Engineer: The target is a nuclear transport factor 2 family protein.
Target sequence: MIDTQEGFHKYLHDFNSGNFYDFVPKYYAEDAIFEKTGYTIHGAQNLADHFSQVLSAVVKEEITLIHYIKKDNLVAVELQIELIAIKDGFYIKDRKKGEKEIFYDTGFYNIENNKIVHARVYRRFTDRDTIDLAKMYGKE
Starting nanobody, our first baseline, numbered straight along its chain: QVQLVESGGGLVQPGRSLRLSCAASGYFFQFNRFAWYRQAPGKQRELVASINPLGDTKYADSVKGRFTISRDNGKNTVYLQMNSLKPEDTAVYYCNVEALDYWGQGTQVTVSS

Modelled complex:
């Protein structure tokens, strides 16, 4: 489970496999809340639909753990997200196939009964002058 | 699963208006780009209009100024307002979620005297 750093690496590995209808119930409570800039997703089924029908429909993401902190039932992480558009379409903005973008996310995960019950994700957009945190601090 | 149901087609005289609707089911509506396509007999399916989640629109040159695409996230519905209809607009009109390659069954629009 994600209450250890090794467990979070497995979480990211499973996420990166793209099998979201198996992934989400494995890690998230049925009534989990997922918050991100501009929207909130209520429930594991809606979250699996979102990853499958919104995110992976247009882009492929490779997520790297930069920092991991845990206190009690709270996990906080810093992530690098490298995304590549796998087709023309809309994800956050209109994209052409092959477009790449890097984000840095901070996430807070509350855990109850070995499941994520509440996730809050904050996104930092990058530009050409941004330091590559995965190269500097990430573990490969 | 994703389902798209078009409605609002029919037979109308030139110069009249029709409003097409595309009702969508599933958890994807507010996050995806939608498009209307049309296909006349013996012709290739062509893009008519598209709208992204930010409200940005694109139109085929043949319909600019006459057709308006819009969306209502509260009703999970995309609309195509078709004004000043011409015989050349006669076609089956299809709603499409571009990223998912999902298509409705289509609705017939016939413009004739």
């Amino acid at each position: 489970m994600i209450d250890t750093q090794e467990g979070f690496h497995k979480y990211l590995h499973d996420f990166n496999s793209g099998n979201f209808y198996d992934f989400v119930p494995k890690y998230y409570a049925e009534d989990a809340i997922f918050e991100k800039t501009g929207y909130t997703i209520h429930g594991a089924q809606n979250l699996a639909d979102h990853f499958s029908q919104v995110l992976s429909a247009v882009v492929k993401e490779e997520i790297t753990l930069i920092h991991y902190i845990k206190k009690d039932n709270l996990v906080a992480v810093e992530l690098q997200i490298e995304l590549i558009a796998i087709k023309d379409g809309f994800y956050i903005k209109d994209r052409k196939k092959g477009e790449k973008e890097i984000f840095y996310d901070t996430g807070f995960y509350n855990i109850e009964n070995n499941k994520i019950v509440h996730a809050r994700v904050y996104r930092r957009f990058t530009d050409r002058d941004t330091i590559d945190l995965a190269k500097m601090y990430g573990k490969e | 699963q994703v389902q798209l149901v078009e409605s609002g087609g029919g037979l109308v005289q030139p110069g009249r208006s029709l409003r097409l609707s595309c009702a969508a089911s599933g958890y994807f509506f507010q996050f995806n780009r939608f498009a209307w396509y049309r296909q006349a007999p013996g012709k290739q399916r062509e893009l008519v209009a598209s709208i992204n989640p930010l409200g940005d629109t694109k139109y085929a040159d043949s319909v600019k100024g006459r057709f308006t695409i819009s969306r209502d996230n509260g009703k999970n519905t995309v609309y195509l307002q078709m004004n000043s209809l011409k015989p050349e607009d006669t076609a089956v009109y299809y709603c499409n979620v571009e990223a998912l390659d999902y298509w409705g069954q289509g609705t017939q629009v016939t413009v004739s005297s």
Every structure discussed here is a computer model, and every verdict on binding is a prediction drawn from such a model, not a measurement.
The first variant carries two swaps, R33F in CDR1 and N52D in CDR2. What do they do to the binder's affinity for the target?

Analyst: They lower it, by a large predicted margin, so the baseline stays as it is. In the baseline, the binder's R33 forms a salt bridge with the target's D94, and the binder's N52 lies against F90 and D94 and hydrogen-bonds to D94. With both swaps in place, the model finds no placement it can trust. A likely reason is charge: R33F removes the positive partner of D94, and N52D brings a second negative group towards it. The variant can't say which swap costs more.

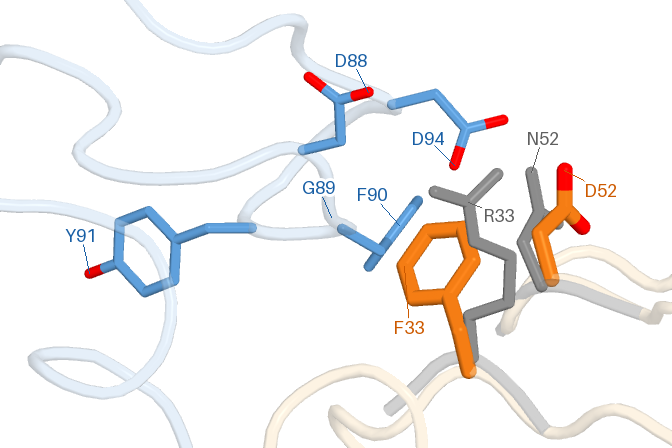
R33F and N52D laid onto the earlier design's pose, with the old side chains gray, the new ones orange and target residues D88, G89, F90, Y91 and D94 blue. Only one of the repeated predictions is pictured each time, with dashes for its possible hydrogen bonds; the text goes by what most predictions agree on, which may be fewer bonds.

Engineer: Now N52 alone. What does N52L do to binding?

Analyst: It weakens binding, and the predicted drop is again large. The baseline is unchanged. N52 in CDR2 touches the target's F90 and D94 and hydrogen-bonds to D94. Leucine is of similar size but has no polar group in its side chain, so it can't replace that bond, which probably explains much of the loss. No reliable pose comes out of the model, so there are no new contacts to read. Because this is a single swap, the result belongs to position 52 itself.

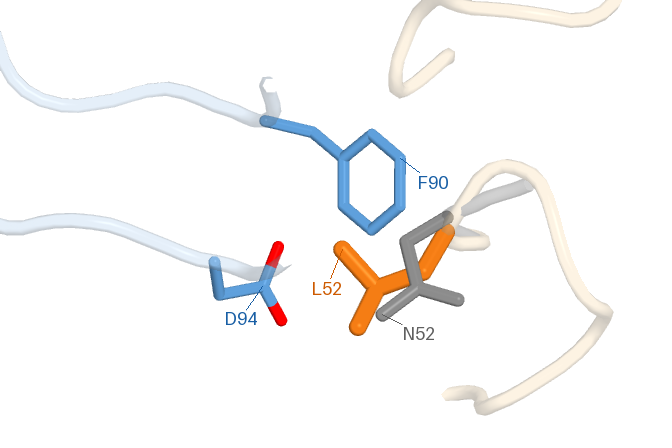
N52L laid onto the earlier design's pose, with target residues F90 and D94.

Engineer: The next variant pairs Y27Q in CDR1 with N52Y in CDR2. Up, down, or flat: binding after Y27Q and N52Y?

Analyst: Down, and far down, in the prediction. The baseline holds. The binder's Y27 starts out lying against the target's I41, N46 and H50, while N52 has its usual contacts with F90 and D94. Glutamine gives up the aromatic ring at 27, and tyrosine puts a much bulkier group where a small amide had been. Either change could plausibly hurt, but the two came together and the modelled complex is too uncertain to separate them.

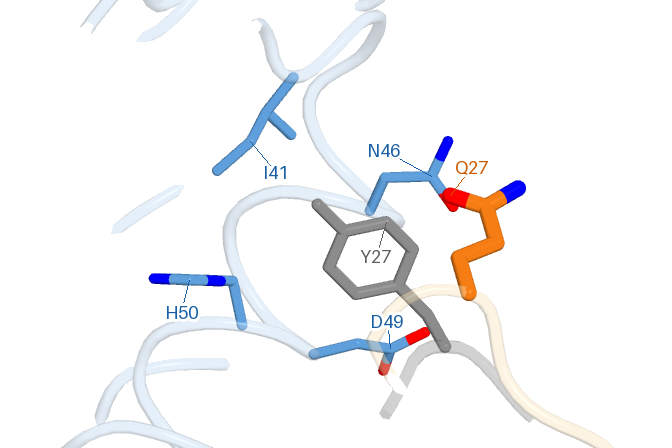
Y27Q laid onto the earlier design's pose, with target residues I41, N46, D49 and H50.

Engineer: Next come G55D in CDR2 and E98D in CDR3. Would they disrupt binding to the target?

Analyst: No, they are predicted to enhance it, and this variant becomes the new baseline. Neither original residue has a steady contact with the target. Afterwards D55 still has none, while D98 lightly touches the target's D88 and G89. More changes elsewhere: the binder's Y27 gains a hydrogen bond to H50 but leaves I41, R33 now also lies against G89, and the binder's D56 is no longer close to the like-charged D94. Easing that repulsion may help, though the contacts don't show which swap brings it about.

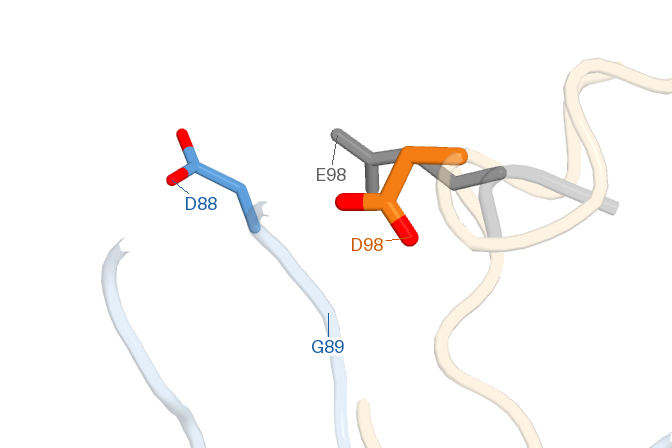
E98D, with target residues D88 and G89.

Engineer: On that new baseline, take F31L in CDR1 with P53I in CDR2. Would the pair leave the binder binding the target any differently from the running best?

Analyst: Yes, much more weakly, by prediction, so the baseline stays. F31 sits against the target's H50 and V54, and P53 against F90. Both replacements are greasy, so polarity isn't the obvious problem. What disappears is the flat aromatic ring at 31 and the compact, rigid ring at 53, and those shapes may matter here. With no dependable pose, and two swaps made at once, that remains a guess.

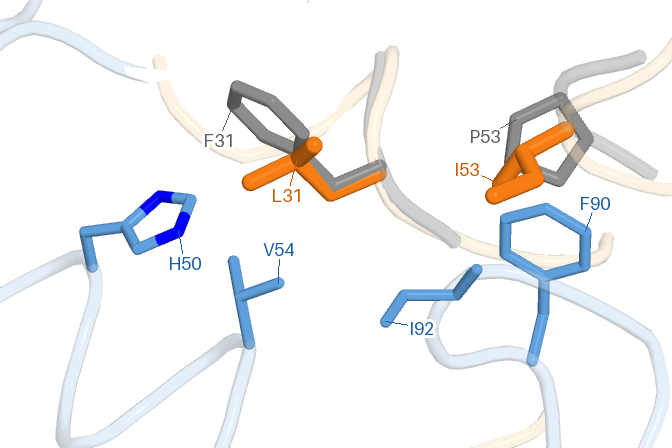
F31L and P53I laid onto the earlier design's pose, with target residues H50, V54, F90 and I92.

Engineer: Three swaps now: Y27R in CDR1, L54I in CDR2 and A99H in CDR3. What do they do to affinity?

Analyst: They lower it sharply, according to the model, and the baseline is kept. Y27 currently lies against the target's D49 and H50 and hydrogen-bonds to H50. L54 rests on F90, and A99 makes a hydrogen bond to K87 through its backbone. Arginine might have been expected to suit D49's negative charge, yet the variant as a whole yields no convincing complex. The bulkier histidine at 99 could be disturbing the backbone bond, but nothing here isolates it.

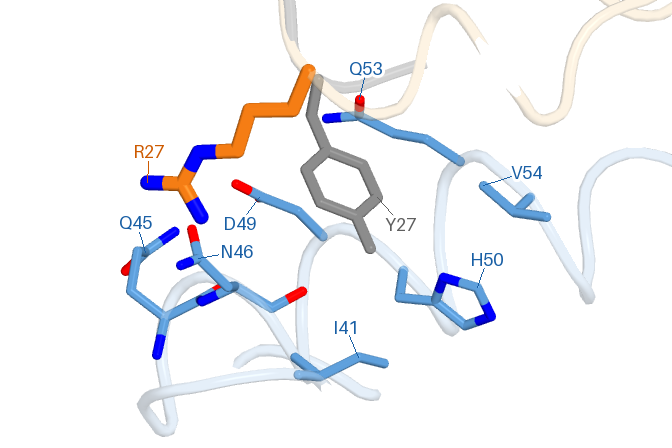
Y27R laid onto the earlier design's pose, with target residues I41, Q45, N46, D49, H50, Q53 and V54.

Engineer: What does Y27L do to binding when it is the only swap?

Analyst: It weakens binding, with a large predicted loss, and the baseline stands. Tyrosine 27 offers both a ring and a polar group, and it hydrogen-bonds to the target's H50 while lying against D49 and H50. Leucine offers only grease to a patch made of N46, D49 and H50, all polar. That mismatch is the likeliest reason, though the model gives no trustworthy pose to confirm it. Here the cost does belong to a single swap.

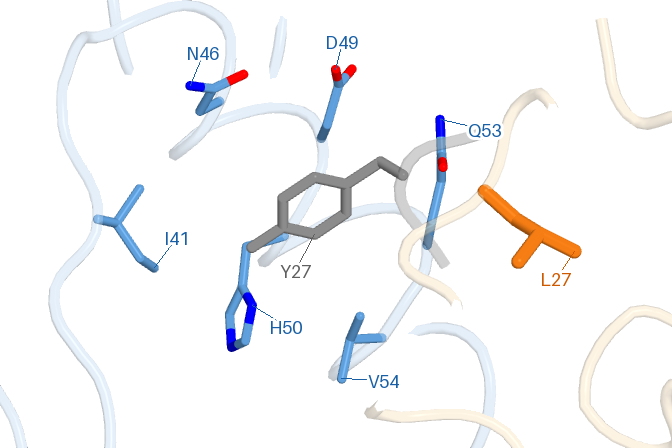
Y27L laid onto the earlier design's pose, with target residues I41, N46, D49, H50, Q53 and V54.

Engineer: Two neighbours in CDR3 change next, A99V and L100F. Up, down, or flat?

Analyst: Down, by a wide predicted margin. The baseline carries on. A99 holds the target's K87 through a backbone hydrogen bond, and L100 lies against Q53. Both new side chains are larger, so crowding in this short loop is a reasonable suspicion. The modelled interface isn't firm enough to show whether the K87 bond survives, or which swap matters more.

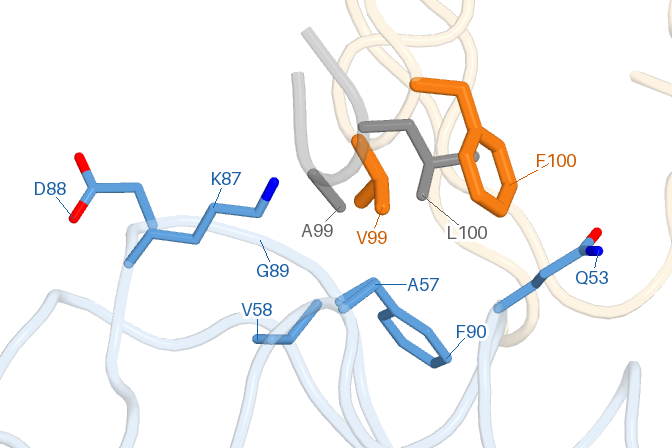
A99V and L100F, with target residues Q53, A57, V58, K87, D88, G89 and F90.

Engineer: K58F in CDR2 goes in with D98E and A99L in CDR3. Would that disrupt binding?

Analyst: Yes, binding is predicted to be badly disrupted, and the baseline remains. K58 only grazes the target's D94, and D98 only grazes D88 and G89, while A99 supplies the backbone bond to K87. K58F removes a positive charge near the negative D94, and A99L adds bulk beside the K87 bond. Both are plausible costs. D98E restores the starting residue, but its share can't be read from a triple swap without a reliable pose.

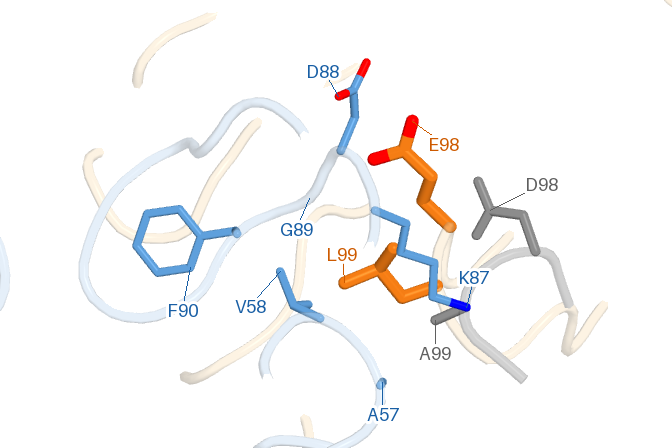
A99L and D98E, with target residues A57, V58, K87, D88, G89 and F90.

Engineer: Consider N32F in CDR1 with P53G in CDR2. Does the binder bind any differently from the running best?

Analyst: Yes, more weakly, in a plain rather than drastic predicted decline. The baseline is kept. This time the pose is clear. F32 settles against the target's V54, where N32 had just brushed Q53. G53, with no side chain, keeps only a slight touch on F90. CDR1 also rearranges: the binder's F28 moves onto D49, H50 and V54, while Y27 loses its contacts with D49 and H50, including the hydrogen bond. The new greasy contacts evidently don't make up for what is lost.

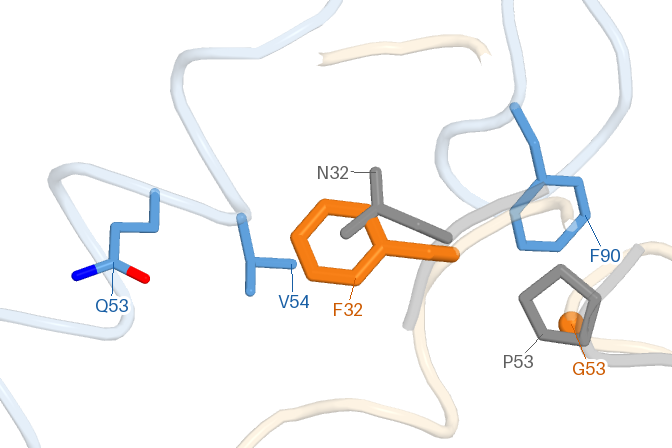
N32F and P53G, with target residues Q53, V54 and F90.

Engineer: Next is N32G in CDR1, with P53D and L54K in CDR2. What happens to affinity?

Analyst: The prediction lowers it heavily, and the baseline doesn't move. P53 and L54 both rest on the target's F90, an aromatic and greasy residue. Aspartate and lysine replace them with charged side chains, a poor match for that surface and probably the main trouble. N32 has only a faint contact with Q53, so N32G looks less important, though the variant doesn't prove it. No credible pose emerges.

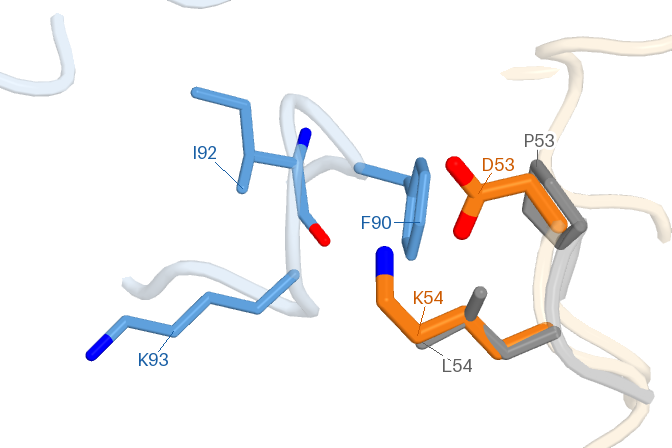
L54K and P53D laid onto the earlier design's pose, with target residues F90, I92 and K93.

Engineer: What do F28Y and R33S in CDR1, plus L100R in CDR3, do to binding?

Analyst: They weaken it greatly, as modelled, leaving the baseline in place. R33 is the heaviest apparent loss: it forms the salt bridge with the target's D94 and also lies against G89, and serine is too short and uncharged to do the same. L100R swaps a greasy side chain near Q53 for a long charged one. F28 barely meets Q53, so F28Y is hard to judge. The blame can't be divided, since the complex isn't confidently placed.

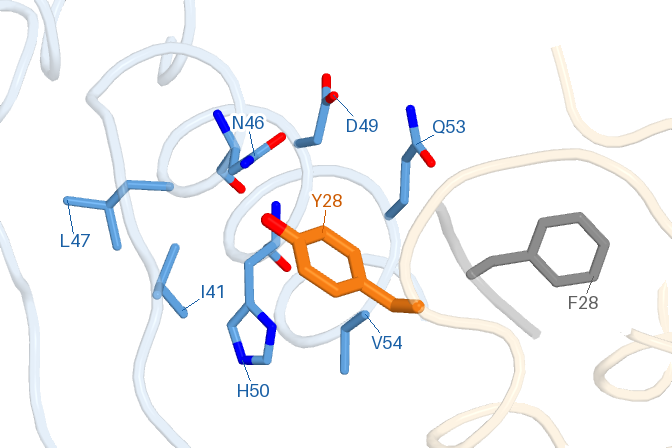
F28Y laid onto the earlier design's pose, with target residues I41, N46, L47, D49, H50, Q53 and V54.

Engineer: F31M is a single swap in CDR1. Up, down, or flat?

Analyst: Down, by a plain predicted step, so the baseline stays. M31 actually touches the target's Y39, H50 and V54, one residue more than F31 did. Around it, F28 moves onto D49, H50 and V54, and Y27 gives up D49 and H50 along with its hydrogen bond. More contacts at position 31 don't mean a better design. Loss of the aromatic ring, or of Y27's contacts, may explain the drop.

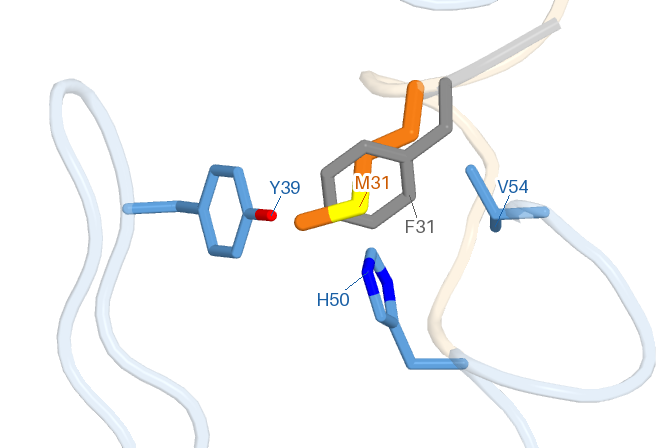
F31M, with target residues Y39, H50 and V54.

Engineer: Three swaps again: Y27D and N32L in CDR1, with A99S in CDR3. Would they disrupt binding?

Analyst: No, they are predicted to enhance it, and this variant becomes the baseline. D27 only skims the target's N46, so Y27's hydrogen bond to H50 is gone and evidently isn't essential. F28 now lies against D49, Q53 and V54. L32 keeps the same faint touch on Q53, and S99, still small, keeps the backbone bond to K87. F28's new contacts may be part of the gain, but similar shifts accompanied weaker variants, so they aren't a full explanation. The three swaps share the credit.

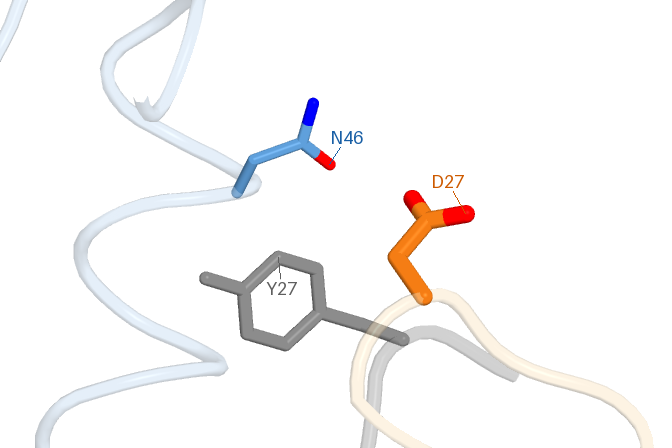
Y27D, with the old binder laid onto the new pose and target residue N46 drawn.

Engineer: From that baseline, F28I alone. Does the binder bind any differently from the running best?

Analyst: Yes, more strongly, by prediction, and F28I is carried forward into a new baseline. I28 keeps F28's contacts with the target's D49, Q53 and V54, so a greasy side chain without a ring serves here. D27 now lies against N46 and D49, which also brings two negative charges close together, an apparent drawback that the gain outweighs. The contacts don't fully explain the improvement, but it belongs to this one swap.

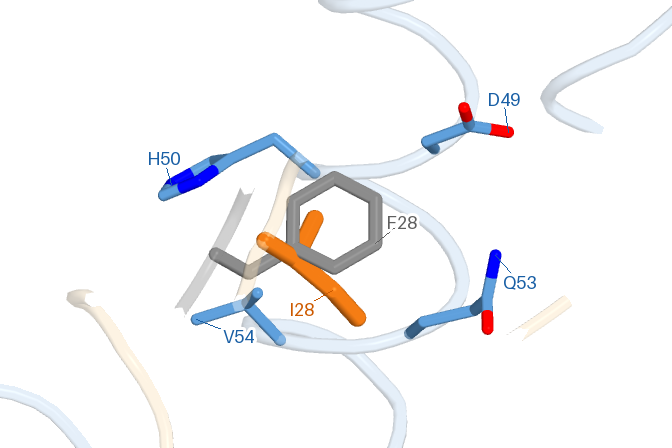
F28I, with target residues D49, H50, Q53 and V54.

Engineer: L54F in CDR2 joins D98Y in CDR3. What do they do to affinity?

Analyst: They lower it, with a large predicted fall, and the baseline is retained. L54 rests on the target's F90, while D98 lightly touches D88 and G89. Phenylalanine is still greasy, so bulk rather than polarity is the likelier problem at 54. D98Y also trades a small charged residue for a large aromatic one. The model can't commit to a pose, so the two effects stay tangled.

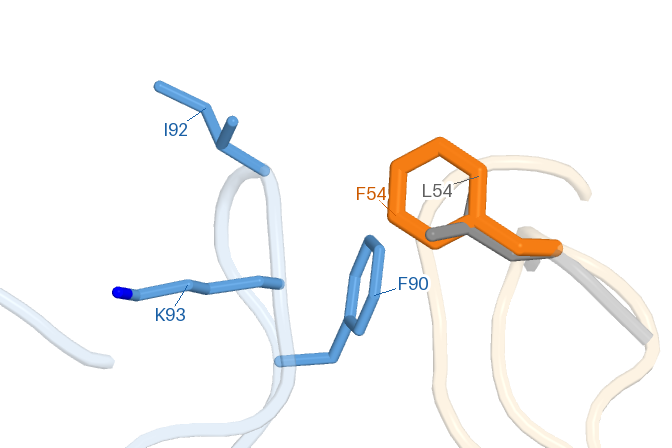
L54F laid onto the earlier design's pose, with target residues F90, I92 and K93.

Engineer: F31M again, now on the current baseline. What does it do to binding?

Analyst: It weakens binding, and the predicted loss is large this time. The baseline stays. M31 keeps the target's Y39, H50 and V54 and adds I41, while D27 loses its contact with D49 and the like-charge clash there. Contact lists alone would not foretell so big a drop. The missing aromatic ring is the simplest inference, and it fits the earlier F31M result.

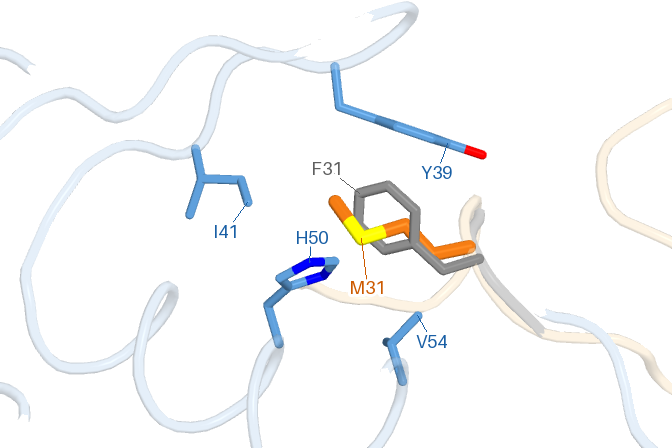
F31M, with target residues Y39, I41, H50 and V54.

Engineer: Which design stands as the overall best, then?

Analyst: The F28I variant, which also carries G55D, E98D, Y27D, N32L and A99S. It is predicted to bind far better than the starting nanobody, with a confidently modelled interface.
Final sequence: QVQLVESGGGLVQPGRSLRLSCAASGDIFQFLRFAWYRQAPGKQRELVASINPLDDTKYADSVKGRFTISRDNGKNTVYLQMNSLKPEDTAVYYCNVDSLDYWGQGTQVTVSS

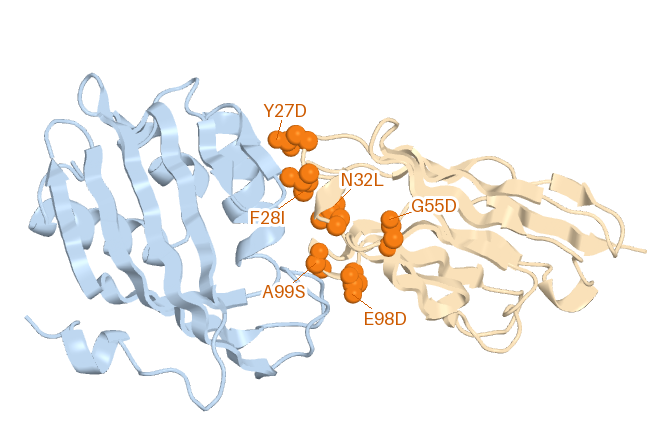
The whole final complex, with the target pale blue, the binder pale orange and the side chains that differ from the start shown as orange spheres.

Engineer: What does this target want from a binder?

Analyst: The predictions favor keeping a polar, positive anchor at the target's D94. N52 is the firmest case, since N52L fails alone and aspartate and tyrosine fail in company. R33 supplies the matching charge, though its replacements were only tried alongside other swaps.

Around F90, they favor the compact greasy pair P53 and L54. Every change there came with others and scored worse, so the advice to avoid charge, extra bulk or glycine is sensible but not isolated.

In CDR1, F31 should stay aromatic: methionine loses on two baselines, even with its contacts intact. Position 28 suits isoleucine, which beats phenylalanine directly. Position 27 disfavors leucine, while aspartate works in a winning combination, despite sitting near the like-charged D49.

In CDR3, a small residue at 99 looks safest. Alanine and serine both keep the backbone bond to K87, while valine, leucine and histidine appear only in losing combinations. L100, against Q53, is best left alone on present evidence, and aspartate at 98 appears in every improved design.

The broader lesson the predictions favor is to protect the D94 and F90 contacts first, then tune CDR1 one swap at a time, and never to assume that a longer contact list means a better predicted affinity.